A cysteine, the only one in the sequence, sits at the end of a helix in a Ner winged helix-turn-helix DNA-binding domain-containing protein from a BD1-7 clade bacterium. The surface around it is our target, and the binder is an antibody Fv with a heavy and a light chain. Every structure and binding outcome here is a computed prediction, and none has been measured.

Target sequence: MSKLETTHSPAEDWHPEDIKAEIRKRCGSVAALAQANGYEKPRTFLNVLRMKYPKVEAIIADAIGVPAAEIWPSRYQDPIKIRPLNHRSVA

Starting design: VH: QVKLQQSGAEFVKAGASVKLSCKTSGYRSTSRRVHWVKQSPGQGLEWIGEILPSIGFINYNQKFKGKATLTVDKSSSTAYMHLNSLTSEDSAVYYCTSQYYSDSSWGQGTTVTVSS VL: DIELTQSPLSLPVSLGDQASISCTSSQSLPSRSLLNYRHWYLQKPGQSPKLLIYTRNNRASGVPDRFSGSGSGTDFTLKISRVEAADLGIYFCSQHRSAQVTFGGGTKLEIK

The two are predicted to dock like this:
């Protein structure tokens, strides 16, 4: 991916069905992953597919081994529209 | 970063079984997958399978179904691999490894030597 | 099934040479399935493999900039701009696809 083109649209995010399919392949089911993480019912957990939900995004990223910014680029936008970053990298 | 510490070398007879251990620690170690890899003489690497500690869900390389069984004990943060019905072809170094994007750790390896 | 073919199997060099190792996957995934992660590892004698390059072209922490990864589609390449003695050993490519991992056969980087 070009670093100079890090402004991302929702069309670049993984399709919800691809996310669910990968969860099934890696975790058995969405319900199993949700329950292992304290979500007794998957309905709230699945809101991640429709809107920002950083806590659940991190859970899914860890479970399938793919960073959340790669699954949902539009939700982890870098301020790259400002080509020279004003904020210097810090530890 | 995940740290992986493996059990010591095993010297066993053909037909026996062995259970190898991989103690995990460090940041997010209980939520990160543990993979098992076989390194045969001649230095080839074969992926055996993976286990997700939080659920206990496992994916195997089809070649190793029936030979290897992966488990995890969450209370001790230890992943295990059981190898059954050992033959000389099972003599190898076995690694556990954790890989998440840039965060990569390998155990030191456990040598299994199977004698007739 | 995904197979990874590394080339060459043995790469004799003089210190200071540029080295290039290729890895070819039997399949490419559609862009919608971005789980096709390609990594490079170095295993020095008596040691565990260590990550050099993750996700095609990113250097792992502490890896010098003389190591670079590139590639697209089915092909990816590791280059070493100036080989040092510490670089000698066996290089493996890997590909992670939908809960399966495949390794290349290895390339031994050794002195002529």
């Amino acid at each position: 991916m070009s670093k100079l083109e890090t402004t991302h649209s929702p069309a670049e995010d993984w399709h919800p069905e691809d996310i669910k399919a990968e969860i099934r392949k890696r975790c058995g089911s969405v319900a199993a992953l949700a329950q292992a993480n304290g979500y007794e019912k998957p309905r709230t957990f699945l809101n991640v597919l429709r809107m920002k939900y950083p806590k659940v995004e991190a859970i899914i990223a860890d479970a399938i081994g793919v960073p959340a910014a790669e699954i949902w680029p539009s939700r982890y936008q870098d301020p790259i529209k400002i080509r020279p970053l004003n904020h210097r990298s810090v530890a | 970063q995940v740290k992986l510490q493996q059990s010591g070398a095993e010297f066993v007879k053909a037909g026996a079984s062995v259970k190898l251990s991989c103690k995990t620690s460090g940041y997010r170690s209980t939520s990160r997958r543990v993979h098992w890899v076989k390194q045969s003489p001649g230095q080839g690497l074969e992926w055996i399978g993976e286990i997700l500690p939080s659920i206990g869900f496992i994916n195997y390389n089809q070649k190793f179904k029936g030979k290897a069984t992966l488990t995890v004990d969450k209370s001790s943060s230890t992943a295990y691999m059981h190898l059954n019905s050992l033959t000389s072809e099972d003599s190898a170094v076995y690694y556990c490894t954790s890989q998440y994007y840039s965060d990569s750790s390998w155990g030191q390896g456990t040598t299994v030597t199977v004698s007739s | 099934d995904i197979e990874l073919t590394q080339s060459p199997l043995s790469l004799p060099v003089s210190l200071g040479d540029q080295a290039s190792i290729s890895c070819t996957s039997s399949q490419s995934l559609p862009s919608r399935s971005l789980l096709n992660y390609r990594h490079w590892y170095l295993q020095k004698p008596g040691q565990s493999p260590k990550l050099l390059i993750y996700t095609r072209n990113n250097r792992a922490s502490g890896v010098p900039d003389r190591f670079s990864g590139s590639g697209s589609g089915t092909d990816f390449t590791l280059k070493i701009s100036r080989v040092e003695a510490a670089d000698l050993g066996i290089y493996f490519c890997s590909q992670h696809r939908s809960a399966q991992v495949t390794f290349g056969g290895g390339t031994k980087l050794e002195i002529k």

Residues are numbered sequentially along each chain, not by an antibody scheme. Binder residues are marked heavy or light, as are their substitutions. Each variant is compared with the baseline, the best design up to that point.

## Light S98W

Is light S98W predicted to strengthen, weaken or preserve binding? It weakens it, by this estimate.

Light S98, in CDR-L3, forms a hydrogen bond with target E22. Tryptophan loses that bond and only grazes target E22 and R26, while heavy N59 loses its hydrogen bond to the backbone of target K25. The large ring seems a poor substitute for a small hydroxyl beside these charged residues.

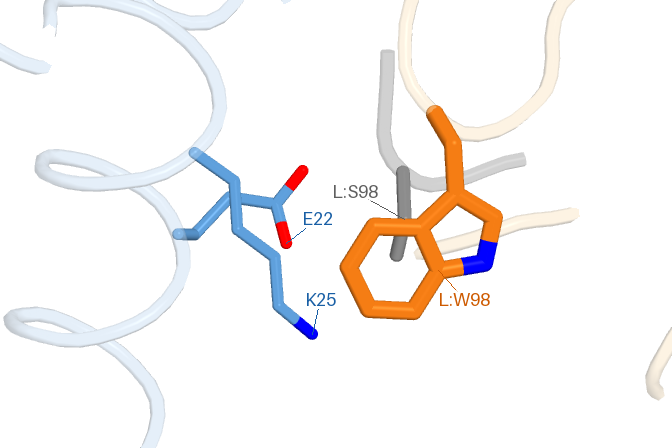
Light S98W beside target E22 and K25, with the old side chain in gray, the new one in orange and target residues in blue. In every panel, a dashed line is a polar contact in that particular model; the text follows the consensus of the predictions, so the two can differ.

## Light R32K

Is light R32K expected to keep, gain or lose binding? It is likely to keep it.

The arginine, in CDR-L1, donates a hydrogen bond to the backbone of target D13. Lysine retains the positive charge but finds no lasting contact, which suggests the bond contributes little. The baseline keeps its arginine.

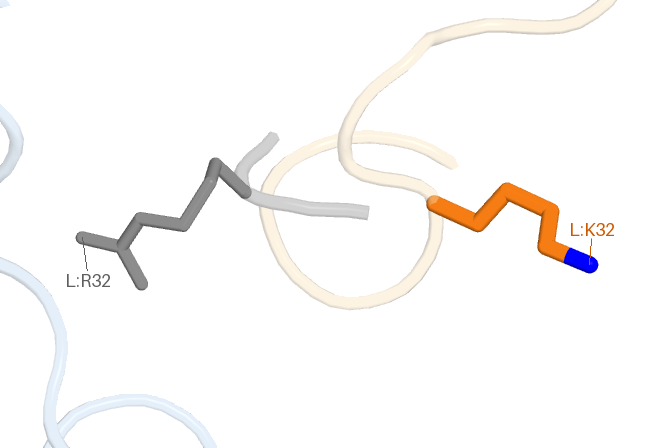
Light R32K, with the old binder laid onto the new pose and no target residue close enough to draw.

## Light L35I

Would light L35I be expected to raise or lower binding? Raise it, most likely, and this variant becomes the baseline.

Both leucine and isoleucine at this CDR-L1 position rest against target W14, E22 and V66. The new contact comes next door, where light L34 now meets target D18. Isoleucine branches closer to the backbone, so it may settle the loop a little differently while still offering a hydrophobic surface to the tryptophan and valine.

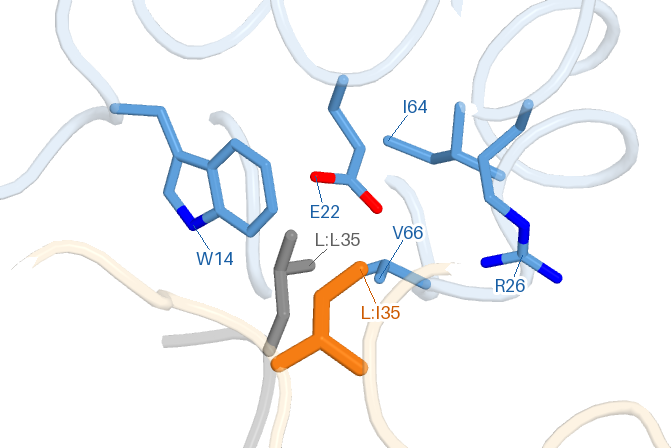
Light L35I among target W14, E22, R26, I64 and V66.

## Light S98L

Should light S98L be a priority to make? No, predicted binding falls.

Leucine cannot reproduce the serine's hydrogen bond to target E22, and it merely brushes target K25. A salt bridge appears between light R56 and target E70 without making up the difference. Both replacements at light 98 are larger and lack the hydroxyl, so either size or the missing bond could explain the losses.

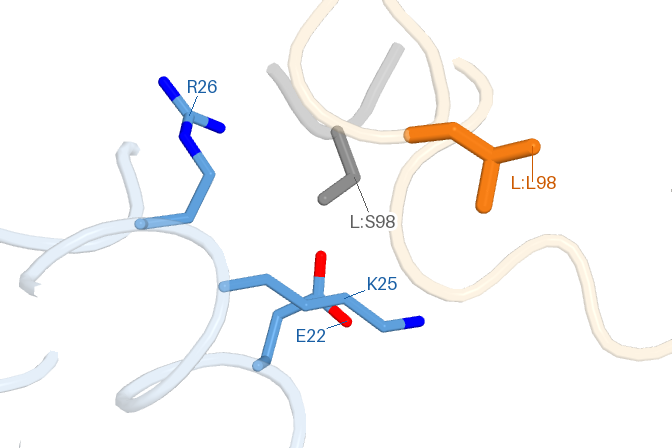
Light S98L near target E22, K25 and R26.

## Heavy L52W

What is the best estimate for heavy L52W? Binding weakens sharply in the prediction.

Heavy L52, in CDR-H2, lies against target C27, the cysteine at the helix end. With tryptophan there, no reliable bound arrangement emerges, so there are no new contacts to interpret. A reasonable inference is that this spot has room for leucine but not for a rigid double ring.

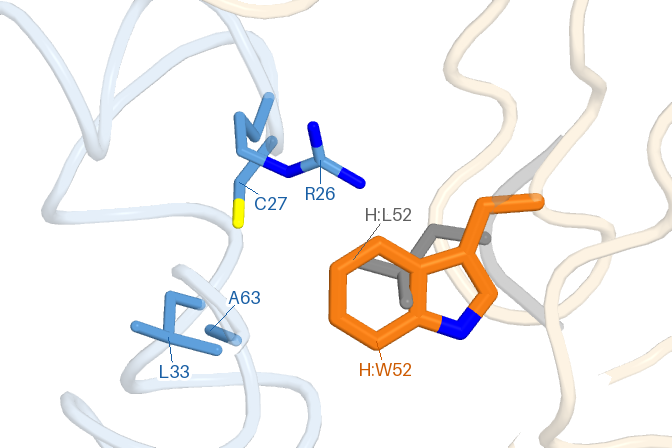
Heavy L52W with target R26, C27, L33 and A63.

## Heavy R32H

Is the heavy R32H variant expected to keep, gain or lose binding? It is likely to lose a great deal.

Heavy R32, in CDR-H1, presses against target D62 and forms a salt bridge with it. Histidine is shorter and mostly uncharged at neutral pH, and it holds no contact. The binder shifts, heavy R28 loses its packing against target D62, and heavy S31 loses both packing and its hydrogen bond there. New contacts from heavy Y101 to target V66 and from light H96 to target R26 do not compensate.

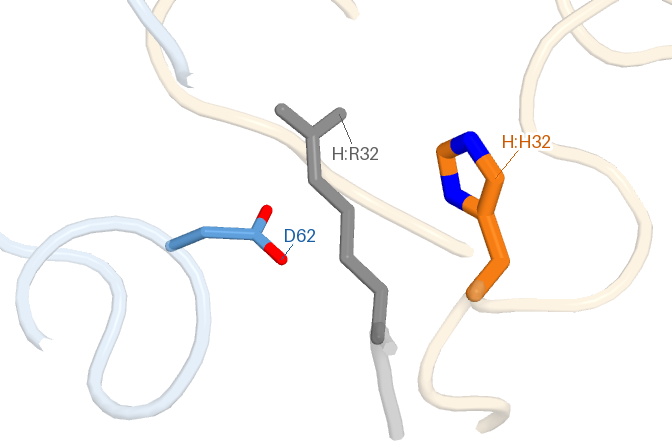
Heavy R32H and target D62.

## Heavy R28G

Relative to the baseline, would heavy R28G be expected to raise or lower binding? Lower it, most likely, and by a wide margin.

Heavy R28 is the other CDR-H1 arginine that lies against target D62 and pairs with its charge. Glycine removes the side chain and may also loosen the loop. The binder moves, heavy S31 and R32 no longer sit snugly on target D62, and light I35 comes away from target E22. Heavy Y100 picks up target N86, but the CDR-H1 residues appear to depend on one another.

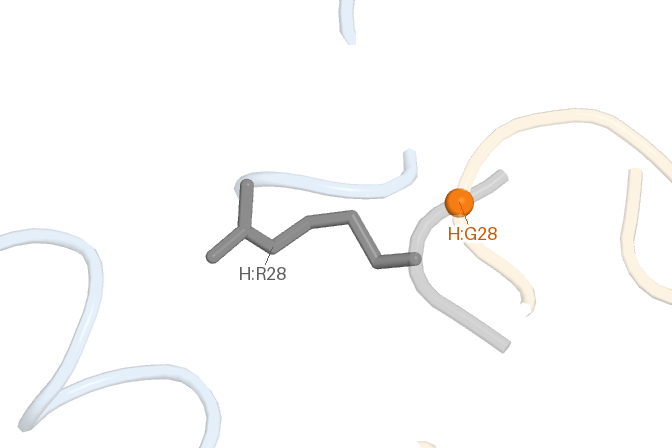
Heavy R28G, with the old binder laid onto the new pose and no target residue near enough to show.

## Heavy S31H

Is heavy S31H worth prioritizing? No, computed binding drops.

The serine both touches target D62 and donates a hydrogen bond to it. Histidine keeps the touch but loses the bond, and neighboring heavy R32 loses its packing on the same aspartate. A small hydroxyl probably fits this crowded spot better than a ring does.

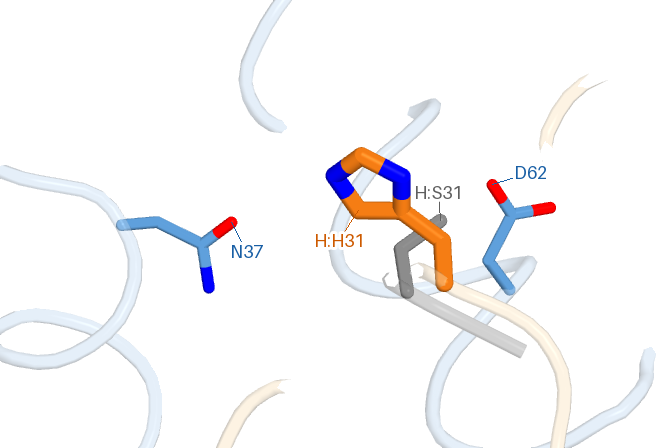
Heavy S31H beside target N37 and D62.

## Light Y37R

Is light Y37R predicted to strengthen, weaken or preserve binding? This estimate has it weakening.

The tyrosine in CDR-L1 does two jobs: it rests on target V66 and hydrogen bonds to target E70. Arginine makes a salt bridge with that glutamate but gives up the valine contact. An exposed charge pair competes with water, and here it seems to be worth less than the tyrosine's mix of hydrophobic and polar contact.

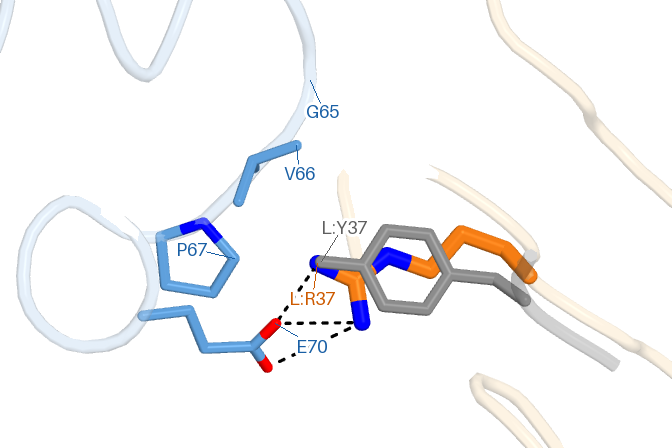
Light Y37R near target G65, V66, P67 and E70.

## Heavy R32I

Is heavy R32I expected to keep, gain or lose binding? A large loss is likely.

Isoleucine has no charge to offer target D62 and makes no stable contact in place of the arginine's salt bridge. The binder shifts, and heavy R28 and S31 lose their packing on that aspartate. The disruption reaches CDR-H2, where heavy E50 loses its salt bridge to target R26.

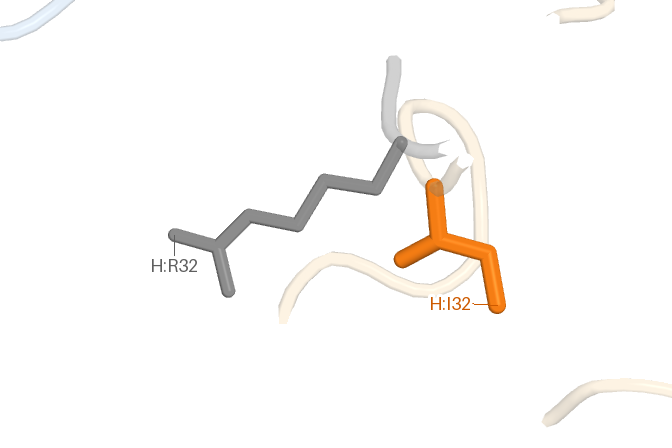
Heavy R32I, with the old binder laid onto the new pose and no target residue within drawing range.

## Heavy F57D

Would heavy F57D move predicted binding up or down? Far down, most likely.

Heavy F57, in CDR-H2, covers target R26, C27 and G28, where the helix gives way to a loop. An aspartate might look like a partner for that arginine, yet the variant yields no trustworthy complex. The broad, nonpolar face of the ring is probably what this stretch needs, and a short, charged side chain cannot supply it.

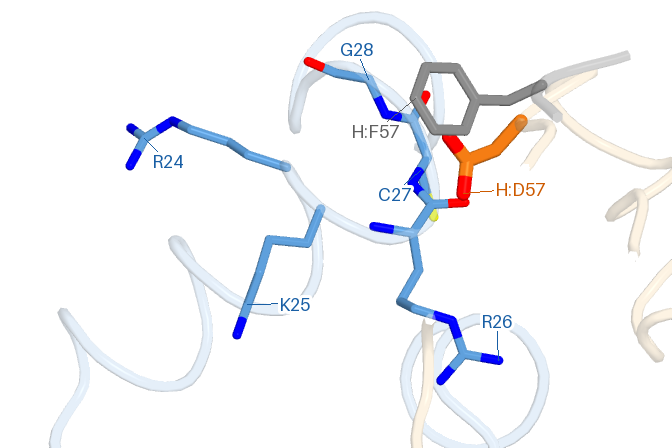
Heavy F57D, laid onto the earlier design's pose, beside target R24, K25, R26, C27 and G28.

## Heavy R32T

Does heavy R32T belong high on the list to make? No, predicted binding falls steeply.

Threonine can donate a hydrogen bond, but it does not engage target D62 as the arginine does. The binder shifts again, costing heavy R28 its packing and heavy S31 its packing and hydrogen bond on the aspartate, while heavy Y101 gains target A61. Histidine, isoleucine and threonine all lack arginine's reach and reliable positive charge, so one or both probably matter here.

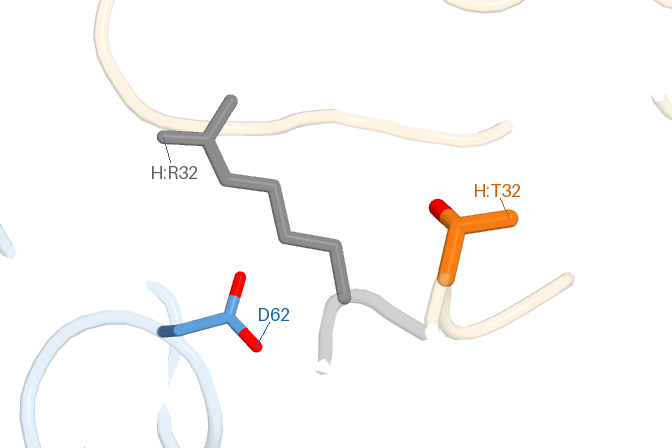
Heavy R32T and target D62.

## Heavy Y101K

How does heavy Y101K affect modelled binding? It weakens it greatly, by this estimate.

Heavy Y101, in CDR-H3, lies against target P67, a familiar pairing of aromatic and proline rings. Lysine finds no consistent partner, even with target E70 nearby. The binder repositions, light H96 gains packing and a hydrogen bond with target R26, and heavy R28 and S31 loosen their hold on target D62. The tyrosine may help set the angle of the whole Fv.

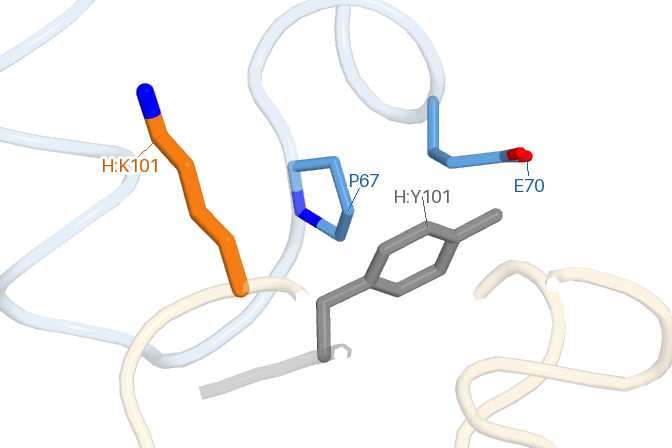
Heavy Y101K with target P67 and E70.

## Light R32K with light I35 in place

On the current baseline, is light R32K expected to keep, gain or lose binding? It is again likely to keep it.

In this background the arginine only skims target D18, and lysine has no persistent contact. There seems to be little to lose at this edge of the interface, and the baseline is unchanged.

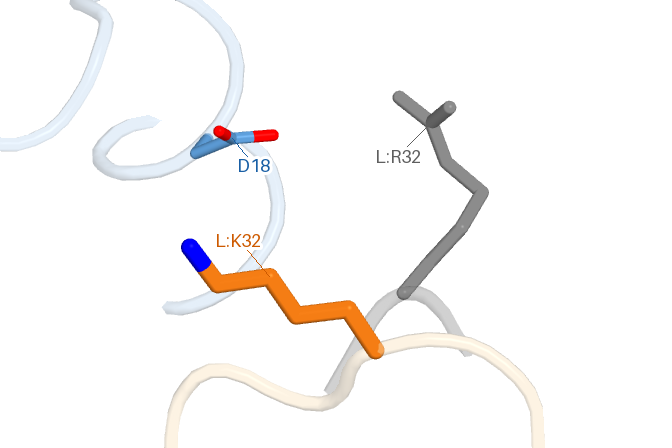
Light R32K near target D18.

## Light L34I

Would light L34I be expected to raise or lower binding? Neither; predicted binding stays about the same.

Leucine and isoleucine both sit against target W14 and D18. The swap associated with a predicted gain at light 35 makes no clear difference one residue earlier in CDR-L1, so the leucine stays.

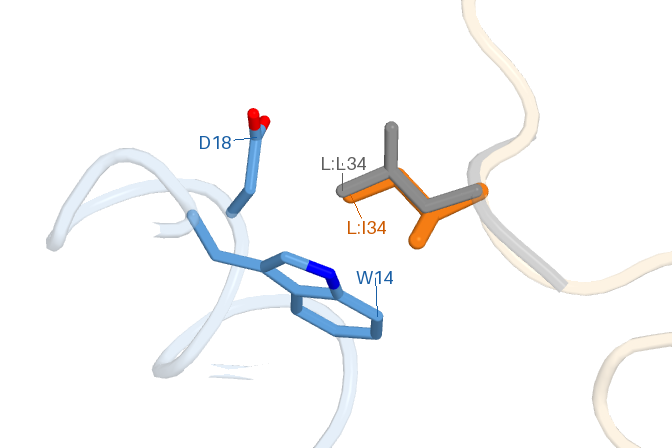
Light L34I against target W14 and D18.

## Heavy Y100F

Should heavy Y100F be prioritized? Yes, predicted binding rises, and this variant becomes the baseline.

The tyrosine in CDR-H3 contacts target A61 and G65. Phenylalanine keeps those and also meets target D62 and V66. The tyrosine hydroxyl has no evident hydrogen bond to the target, so removing it may let the ring settle closer to this largely nonpolar turn.

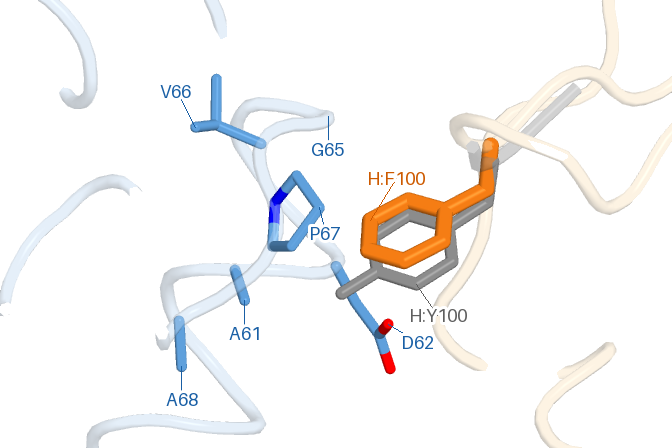
Heavy Y100F among target A61, D62, G65, V66, P67 and A68.

## Heavy R33P

Is heavy R33P predicted to strengthen, weaken or preserve binding? It strengthens it, by this estimate, and is carried forward.

Heavy R33, in CDR-H1, hydrogen bonds to the backbone of target R26 and A63, but lying against that arginine brings like charges together. Proline gives up the bonds and only lightly meets target R26, D62 and A63, while heavy L52 loses contact with target A63. Fewer contacts alone would not explain a gain. Relief of repulsion or a stiffer loop might, though this variant cannot separate the two.

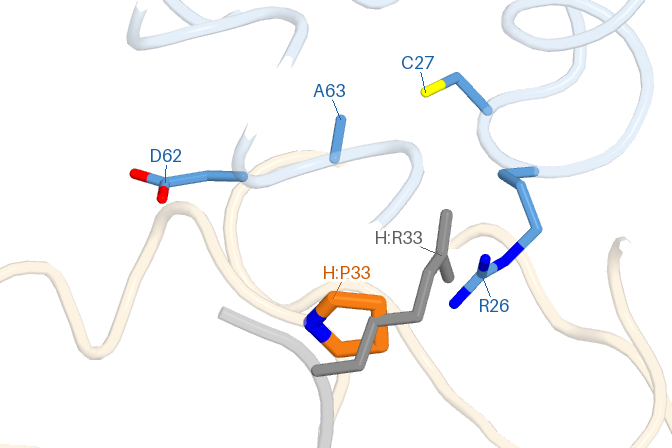
Heavy R33P near target R26, C27, D62 and A63.

## What this target wants

The best design combines light L35I, heavy Y100F and heavy R33P. It is predicted to bind far better than the starting design, with a confidently modelled interface.

Final design: VH: QVKLQQSGAEFVKAGASVKLSCKTSGYRSTSRPVHWVKQSPGQGLEWIGEILPSIGFINYNQKFKGKATLTVDKSSSTAYMHLNSLTSEDSAVYYCTSQFYSDSSWGQGTTVTVSS VL: DIELTQSPLSLPVSLGDQASISCTSSQSLPSRSLINYRHWYLQKPGQSPKLLIYTRNNRASGVPDRFSGSGSGTDFTLKISRVEAADLGIYFCSQHRSAQVTFGGGTKLEIK

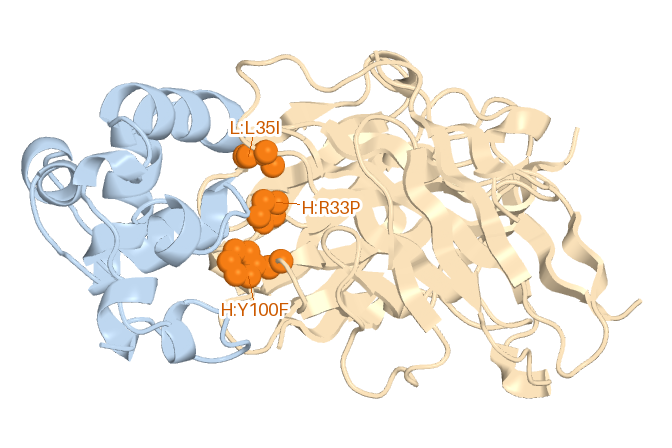
The final complex, with the target in pale blue, the binder in pale orange and side chains that differ from the start as orange spheres.

The predictions favor long, positive side chains at heavy R28 and R32 around target D62, with the small hydroxyl of heavy S31 alongside. Around target C27 they favor the moderate bulk of heavy L52 and the aromatic face of heavy F57. Heavy I55, E50 and N59 add packing, a salt bridge and a backbone hydrogen bond nearby, though none is varied here.

The stretch from target A61 to E70 suits rings: phenylalanine at heavy 100, and tyrosines at heavy 101 and light 37, both of which hydrogen bond to target E70 in the final model. Isoleucine is preferred to leucine at light 35, against target W14 and V66, and serine suits light 98, beside target E22. Light 32 and 34 tolerate the conservative swaps tried.

The predictions argue against adding bulk at heavy 31, heavy 52 or light 98, stripping the arginines from around target D62, or trading an interface ring for a charge. Beside target R26, they favor proline over arginine at heavy 33, even at the cost of hydrogen bonds.